# Fitting a minibinder to a Bacillota alpha/beta fold hydrolase

A histidine stands out in this site on an alpha/beta fold hydrolase from Bacillota: a polar ring on a largely hydrophobic strand, where a strand and a helix of our 63-residue minibinder both reach it.

Target sequence: MIEEMIELDHIGINVRYSLNDKSVVLFLHFSGGNLNMWEGILPQFQNKYGIIVPDFRGHGKSDKPLTGYHIDDMANDIYLLLEKLNVKRCHIVGSSMGAEIGLSLAASHPRARPIPHM

Starting binder: MYYVYVLGPKKELLVFKGGNVLIIAKDGKIIIDEEYFKKYFEDPEDREDAKEITKILLKYMKQ

A model of the two together, with the target as the first chain:
Amino acid sequence: MIEEMIELDHIGINVRYSLNDKSVVLFLHFSGGNLNMWEGILPQFQNKYGIIVPDFRGHGKSDKPLTGYHIDDMANDIYLLLEKLNVKRCHIVGSSMGAEIGLSLAASHPRARPIPHM
Amino acid sequence: MYYVYVLGPKKELLVFKGGNVLIIAKDGKIIIDEEYFKKYFEDPEDREDAKEITKILLKYMKQ
């Protein structure tokens, strides 16, 4: 896996990731945490899935601006991160704040819903 | 397309797509309405991914 700072609009986000041609799983940490909270589970996903594990703004090794800590702000960071990594769909695993951010991301940037063929 | 796996504080797991709860897992048991599951996970690969991811998460949460 690679760990690096990825420049979004005006903010750098630290991310640990490994991408392949398979489905992608995004892991979102809780408030006060960082990407290392997922360390124990990542081996179960490695080589089966693409993996993306960011530090949110204000956490871990990511930039720590004075503002922008509403759930929707942080979800937009993740959206921009996924755009930079050319990931248009993924499974999102989240706990507490991370779950709220994941749900906000999914609601704010929906893909086409399955439509029954008639 | 986003599937959201919510890890609960009492070791429950909820799986969401499009505002719907499709999988509820608690106490090591998985509850899926097969008709709802096929309706919202029409892609067979997505269905297999969801089942596998859920099992991995549940095993991890039991620690």
């Amino acid at each position: 896996m690679i760990e690096e700072m990825i420049e979004l609009d005006h903010i750098g986000i630290n991310v640990r990731y490994s991408l392949n041609d398979k489905s992608v799983v995004l892991f979102l940490h809780f408030s006060g945490g960082n990407l290392n909270m997922w360390e124990g589970i990542l081996p179960q996903f490695q080589n089966k899935y693409g993996i993306i594990v960011p530090d949110f703004r204000g956490h871990g090794k990511s930039d720590k601006p004075l503002t922008g800590y509403h759930i929707d702000d942080m979800a937009n960071d993740i959206y921009l991160l996924l755009e930079k990594l050319n990931v248009k769909r993924c499974h999102i695993v989240g706990s507490s704040m991370g779950a709220e951010i994941g749900l906000s991301l999914a609601a704010s940037h929906p893909r086409a819903r399955p439509i029954p063929h008639m | 397309m986003y599937y959201v796996y919510v890890l609960g504080p009492k070791k429950e797991l909820l799986v969401f797509k499009g505002g719907n709860v499709l999988i509820i897992a608690k106490d090591g048991k998985i509850i899926i309405d097969e008709e709802y599951f096929k309706k919202y996970f029409e892609d067979p690969e997505d269905r297999e991914d969801a089942k596998e991811i859920t099992k991995i998460l549940l095993k991890y949460m039991k620690q």

Every structure and outcome here is a computational prediction, and none has been measured at the bench.

That histidine is target H91. The binder's first strand pairs with the target backbone from K88 to G94, placing binder Y3 and Y5 against the ring, while binder Y2, V4 and V6 face the target helix carrying A99 to A106. The binder's second helix runs from target R89 and H91 toward I41. This design is our first lead.

## Mutant 1: D49T

D49T, in the binder's second helix, is predicted to be harmless. Threonine still rests against target Y49 and H91 but gives up the aspartate's hydrogen bonds to target S23 and H91, so those bonds appear dispensable. With nothing gained, the current lead stays.

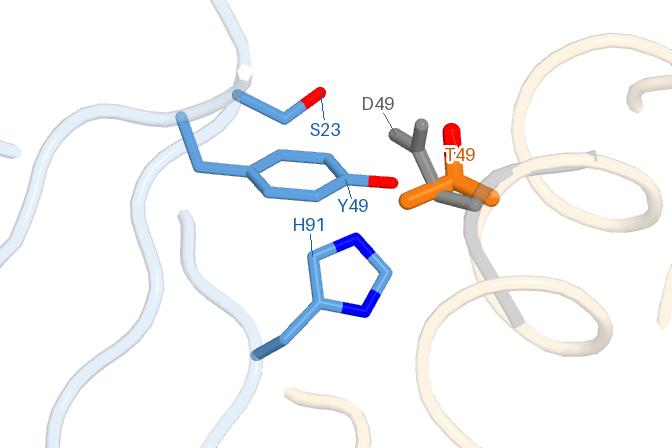
Binder D49T beside target S23, Y49 and H91, with the old side chain in gray, the new one in orange and target residues in blue. Dashes in these pictures mark polar contacts in a single prediction; the text goes by what most predictions agree on, which may be fewer bonds.

## Mutant 2: Y3F

Y3F leaves predicted affinity about the same and is not kept. On the first strand, phenylalanine retains the backbone hydrogen bonds to target C90 and I92 and the contact with H91, suggesting that the hydroxyl adds little.

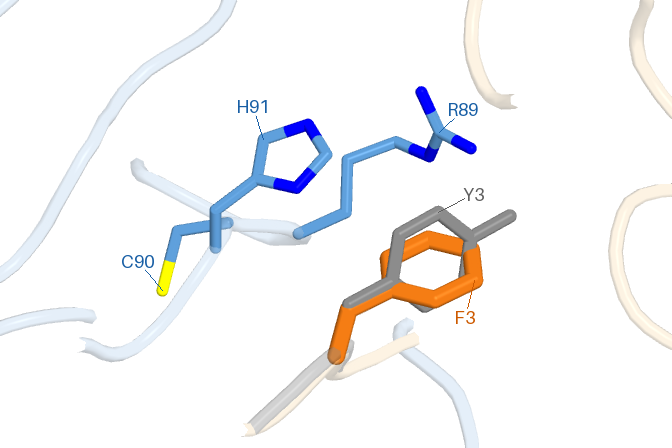
Binder Y3F with target R89, C90 and H91.

## Mutant 3: V4F and Y60M

With V4F and Y60M, predicted affinity is much lower, and both are dropped. Binder F4 adds target A106 to the valine's contacts with I92, G102 and L103, but binder Y5 comes off target I92. Methionine, like the tyrosine before it, touches target I41. The bulky F4 ring may crowd the strand, though the two mutations cannot be separated.

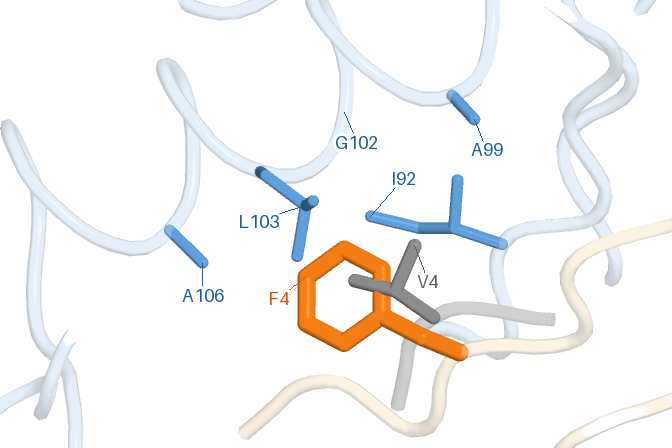
Binder V4F among target I92, A99, G102, L103 and A106.

## Mutant 4: L57S

L57S is expected to make little difference. Leucine in the second helix covers target V93, whereas serine only grazes V93 and I41. Binder L7 now meets target G94 and S95, and binder I53 reaches target V25, perhaps compensating for the lost hydrophobic surface. The current lead keeps leucine.

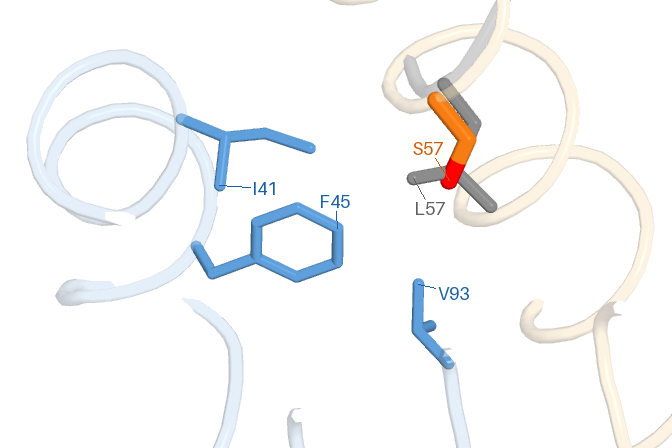
Binder L57S with target I41, F45 and V93.

## Mutant 5: E12N and Y60W

Predicted affinity is higher with E12N and Y60W, and this mutant becomes the current lead. Binder position 12, in the second strand, has no persistent target contact in either form. Near the end of the second helix, tryptophan keeps target I41 and adds W38, while binder L7 gains target G94 and S95. The broader ring covering more hydrophobic surface is the likelier explanation, although the pair does not isolate it.

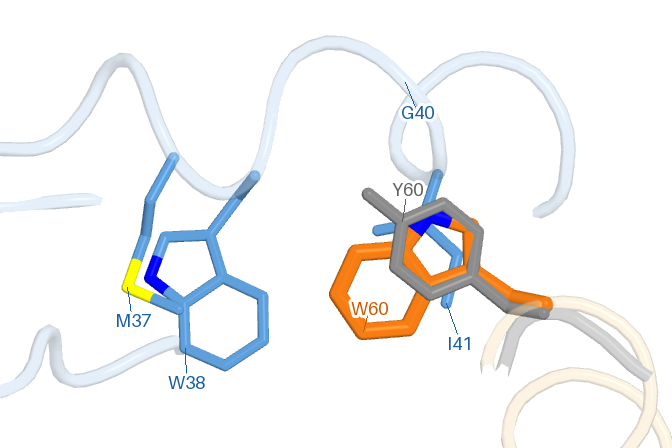
Binder Y60W with target M37, W38, G40 and I41.

## Mutant 6: D46Q and D49Y

Together, D46Q and D49Y are predicted to be harmless, and neither is carried forward. Binder position 46 trades its salt bridge with target R89 for hydrogen bonds to S23 and H91. The new tyrosine lies against target S23 and Y49, losing the aspartate's bond to S23 and contact with H91. This polar end of the helix seems to accept several arrangements.

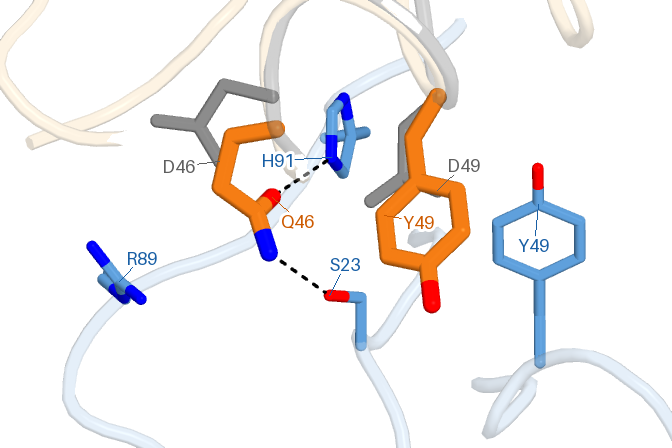
Binder D46Q and D49Y with target S23, Y49, R89 and H91.

## Mutant 7: M1L and Y3W

M1L with Y3W is expected neither to help nor to hurt, so the current lead stands. Both residues preserve their backbone pairing and add contact with target R89, and tryptophan still touches target H91. Extra packing on a flexible arginine apparently buys little.

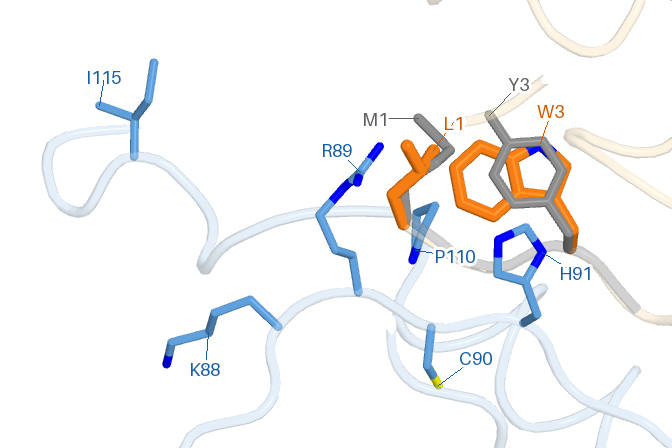
Binder M1L and Y3W with target K88, R89, C90, H91, P110 and I115.

## Mutant 8: E45A

Predicted affinity is essentially unchanged by E45A, which is not retained. This second-helix glutamate only brushes target S23, and alanine makes no lasting contact, so there seems little to lose.

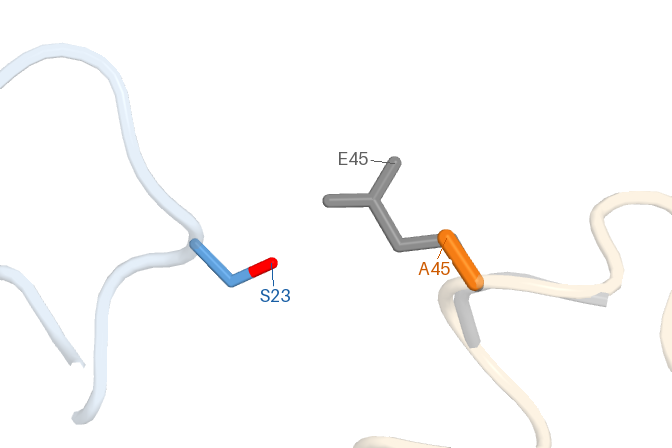
Binder E45A with target S23.

## Mutant 9: Y5V

Y5V is predicted to be very harmful and is rejected. Tyrosine hydrogen-bonds to target H91 and lies across H91, I92 and V93. Valine keeps the backbone bonds to target I92 and G94, but its side chain reaches only V93. Binder M1 and Y3 also lose backbone bonds to target K88 and C90, respectively. Valine generally suits a strand, so the loss probably reflects the missing ring and hydroxyl.

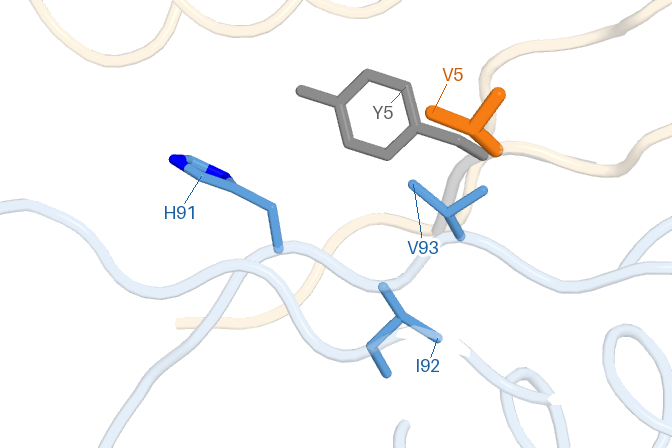
Binder Y5V with target H91, I92 and V93.

## Mutant 10: Y36A and W60Y

The combination of Y36A and W60Y is expected to hurt, leaving the current lead in place. Binder position 36, in the first helix, has no stable target contact before or after. Tyrosine at 60 touches target G40 and I41 but lets go of W38. That fits a role for tryptophan against W38, though a second mutation again clouds the comparison.

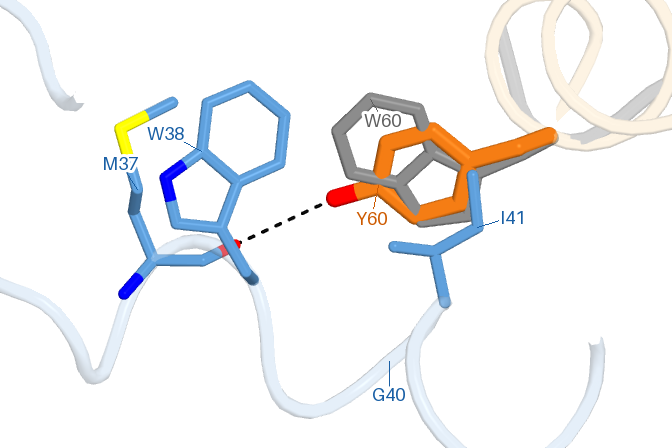
Binder W60Y with target M37, W38, G40 and I41.

## Mutant 11: Y5E and D49E

Y5E and D49E give much lower predicted affinity and are discarded. Binder E49 hydrogen-bonds to target S23 and H91, but binder E5 retains only its backbone bond to target G94. The binder shifts, and its strand loses bonds to target K88 and C90. A carboxylate is a poor cover for hydrophobic residues, and Y5V makes position 5 the stronger suspect.

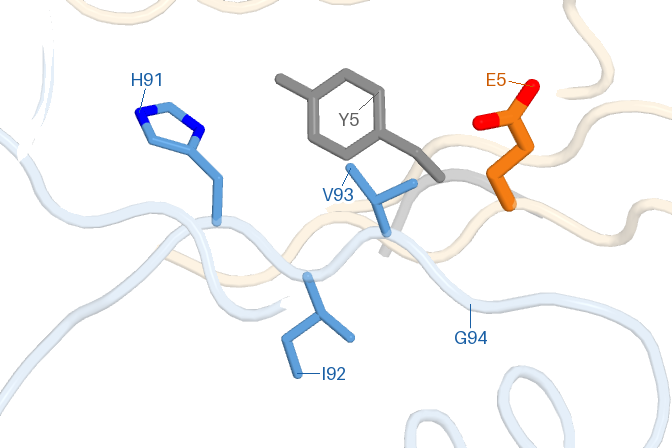
Binder Y5E with target H91, I92, V93 and G94.

## Mutant 12: Y2P and Y3F

Y2P with Y3F is predicted to be harmful, and neither is kept. Binder Y2 contacts target L82, C90, I92, L105 and A106, while proline reaches only I92 and A106. Backbone pairing with target K88 and C90 disappears, although binder F3 still touches target H91. Since Y3F alone was tolerated, the likely cause is proline, which is small and fits poorly into strands.

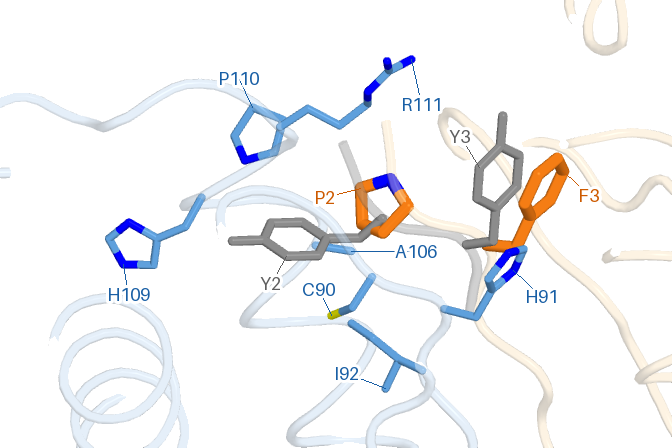
Binder Y2P and Y3F with target residues including C90, H91, I92 and A106.

## Mutant 13: A50G

A50G is predicted to be helpful and joins the current lead. The second-helix alanine just skims target H91, and glycine has no persistent contact. Binder D49 regains its hydrogen bond to H91, while binder M1 and L7 lose some contacts. Removing the methyl may let the helix settle differently, but that bond looked dispensable earlier, so the contacts do not really explain the gain.

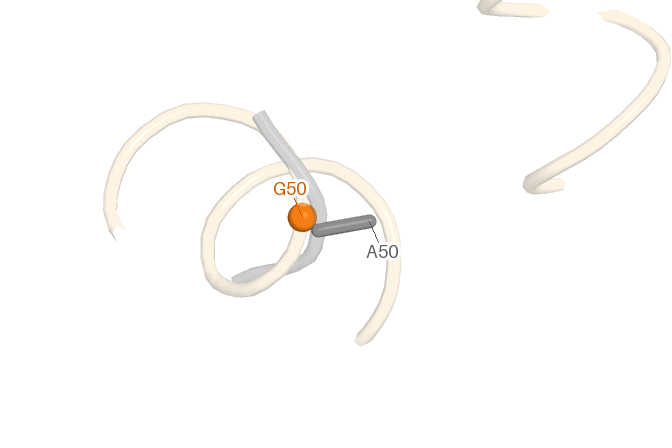
Binder A50G, with no target residue near enough to draw.

## Mutant 14: N20E

N20E leaves predicted affinity where it was and is not adopted. Neither side chain at this third-strand position holds a target contact, so the added charge presumably has no partner there.

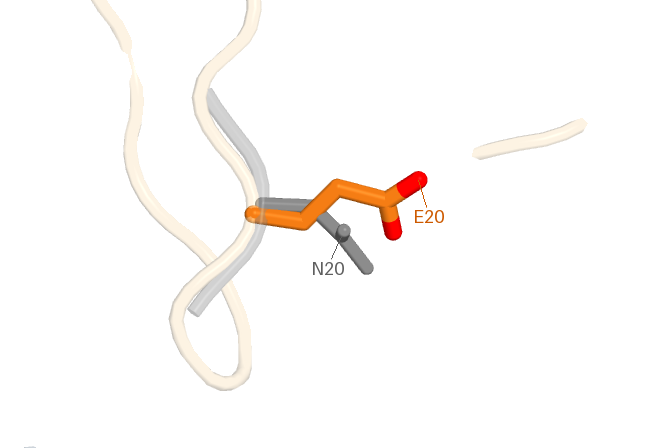
Binder N20E, with no target residue in drawing range.

## Mutant 15: Y5K and L57D

Y5K and L57D are expected to hurt badly, and the current lead is unchanged. The mutant cannot be placed reliably on the target, so there are no new contacts to read. Both original residues cover target V93, and binder Y5 also engages target H91. Burying charges there is probably costly, though the blame cannot be divided.

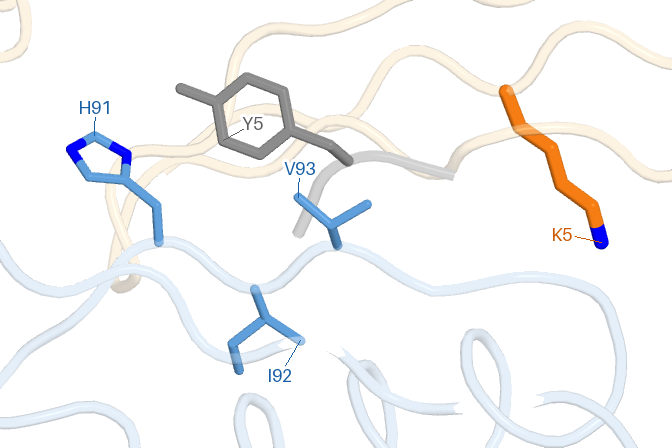
Binder Y5K, laid onto the earlier design's pose, with target H91, I92 and V93.

## Mutant 16: N12D

N12D is predicted to be harmless, and asparagine stays. Neither residue engages the target consistently. Restoring a negative charge here makes no evident difference, which adds indirect support for tryptophan as the useful half of mutant 5.

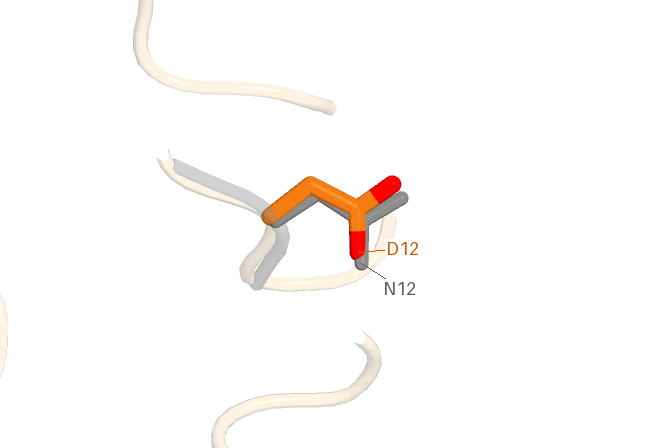
Binder N12D, with no target residue close enough to show.

## Mutant 17: Y40I

With Y40I, predicted affinity is higher, and the mutation enters the current lead. This first-helix position has no steady hold on the target in either form, although binder M1 recovers its backbone bond to target K88. An indirect effect through the binder's own packing is possible, but local contacts offer no explanation.

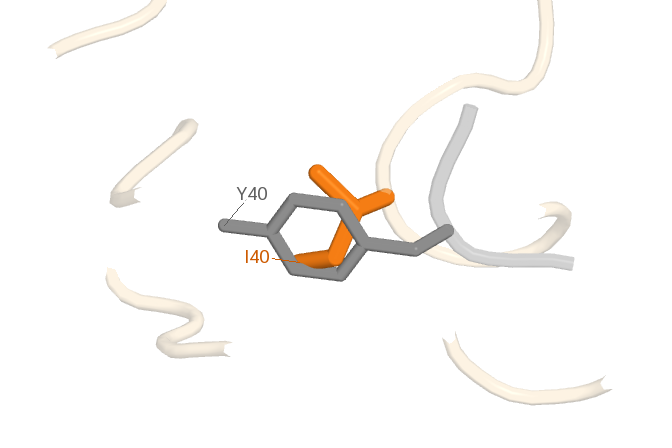
Binder Y40I, with no target residue near enough to appear.

## Mutant 18: F16Y and Y36A

F16Y with Y36A is expected to help, and both are carried forward. On the second strand, tyrosine rests on target L103 just as phenylalanine does, and binder position 36 remains out of regular contact. The contacts do not reveal which mutation matters, or why. Finding Y36A in an improved design does make W60Y the likelier problem in mutant 10.

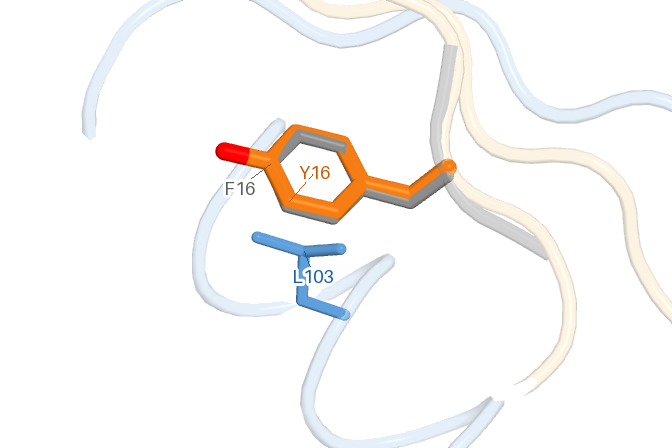
Binder F16Y with target L103.

## The final design

Mutant 18 is the best design overall, carrying E12N, F16Y, Y36A, Y40I, A50G and Y60W. Its predicted affinity is much higher than that of the starting binder, and its interface is modelled with confidence.

Final binder: MYYVYVLGPKKNLLVYKGGNVLIIAKDGKIIIDEEAFKKIFEDPEDREDGKEITKILLKWMKQ

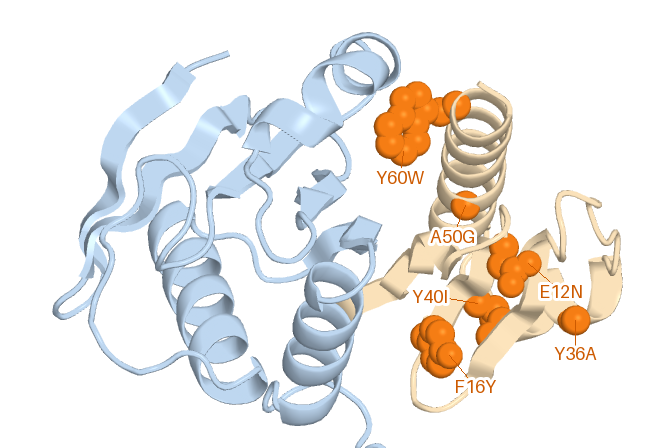
The whole final complex, with the target in pale blue, the binder in pale orange and side chains that differ from the start as orange spheres.

## What this target wants from a binder

The predictions favor an unbroken binder strand paired with target K88 to G94. On that strand they favor tyrosine at position 5, bonding to target H91 and covering V93; every mutant that replaces it fares far worse. Position 2 appears to suit a large aromatic residue reaching target L82 and L105, position 3 accepts any of the three aromatics tried, and position 4 is safest as a compact valine.

On the second helix, the predictions favor tryptophan at 60, against target W38 and I41, and glycine at 50. Binder V6, L7, I53 and I56 supply further hydrophobic contacts, and binder E52 forms a salt bridge with target K48, though none of these is varied. Binder positions 45, 46 and 49 are forgiving. Isoleucine at 40 is favored, as is tyrosine at 16 together with alanine at 36, for reasons the contacts leave open.

The changes to avoid are a small residue at binder position 5 and, judging from paired mutations, proline at 2, bulk at 4, charge over target V93 and the loss of tryptophan at 60.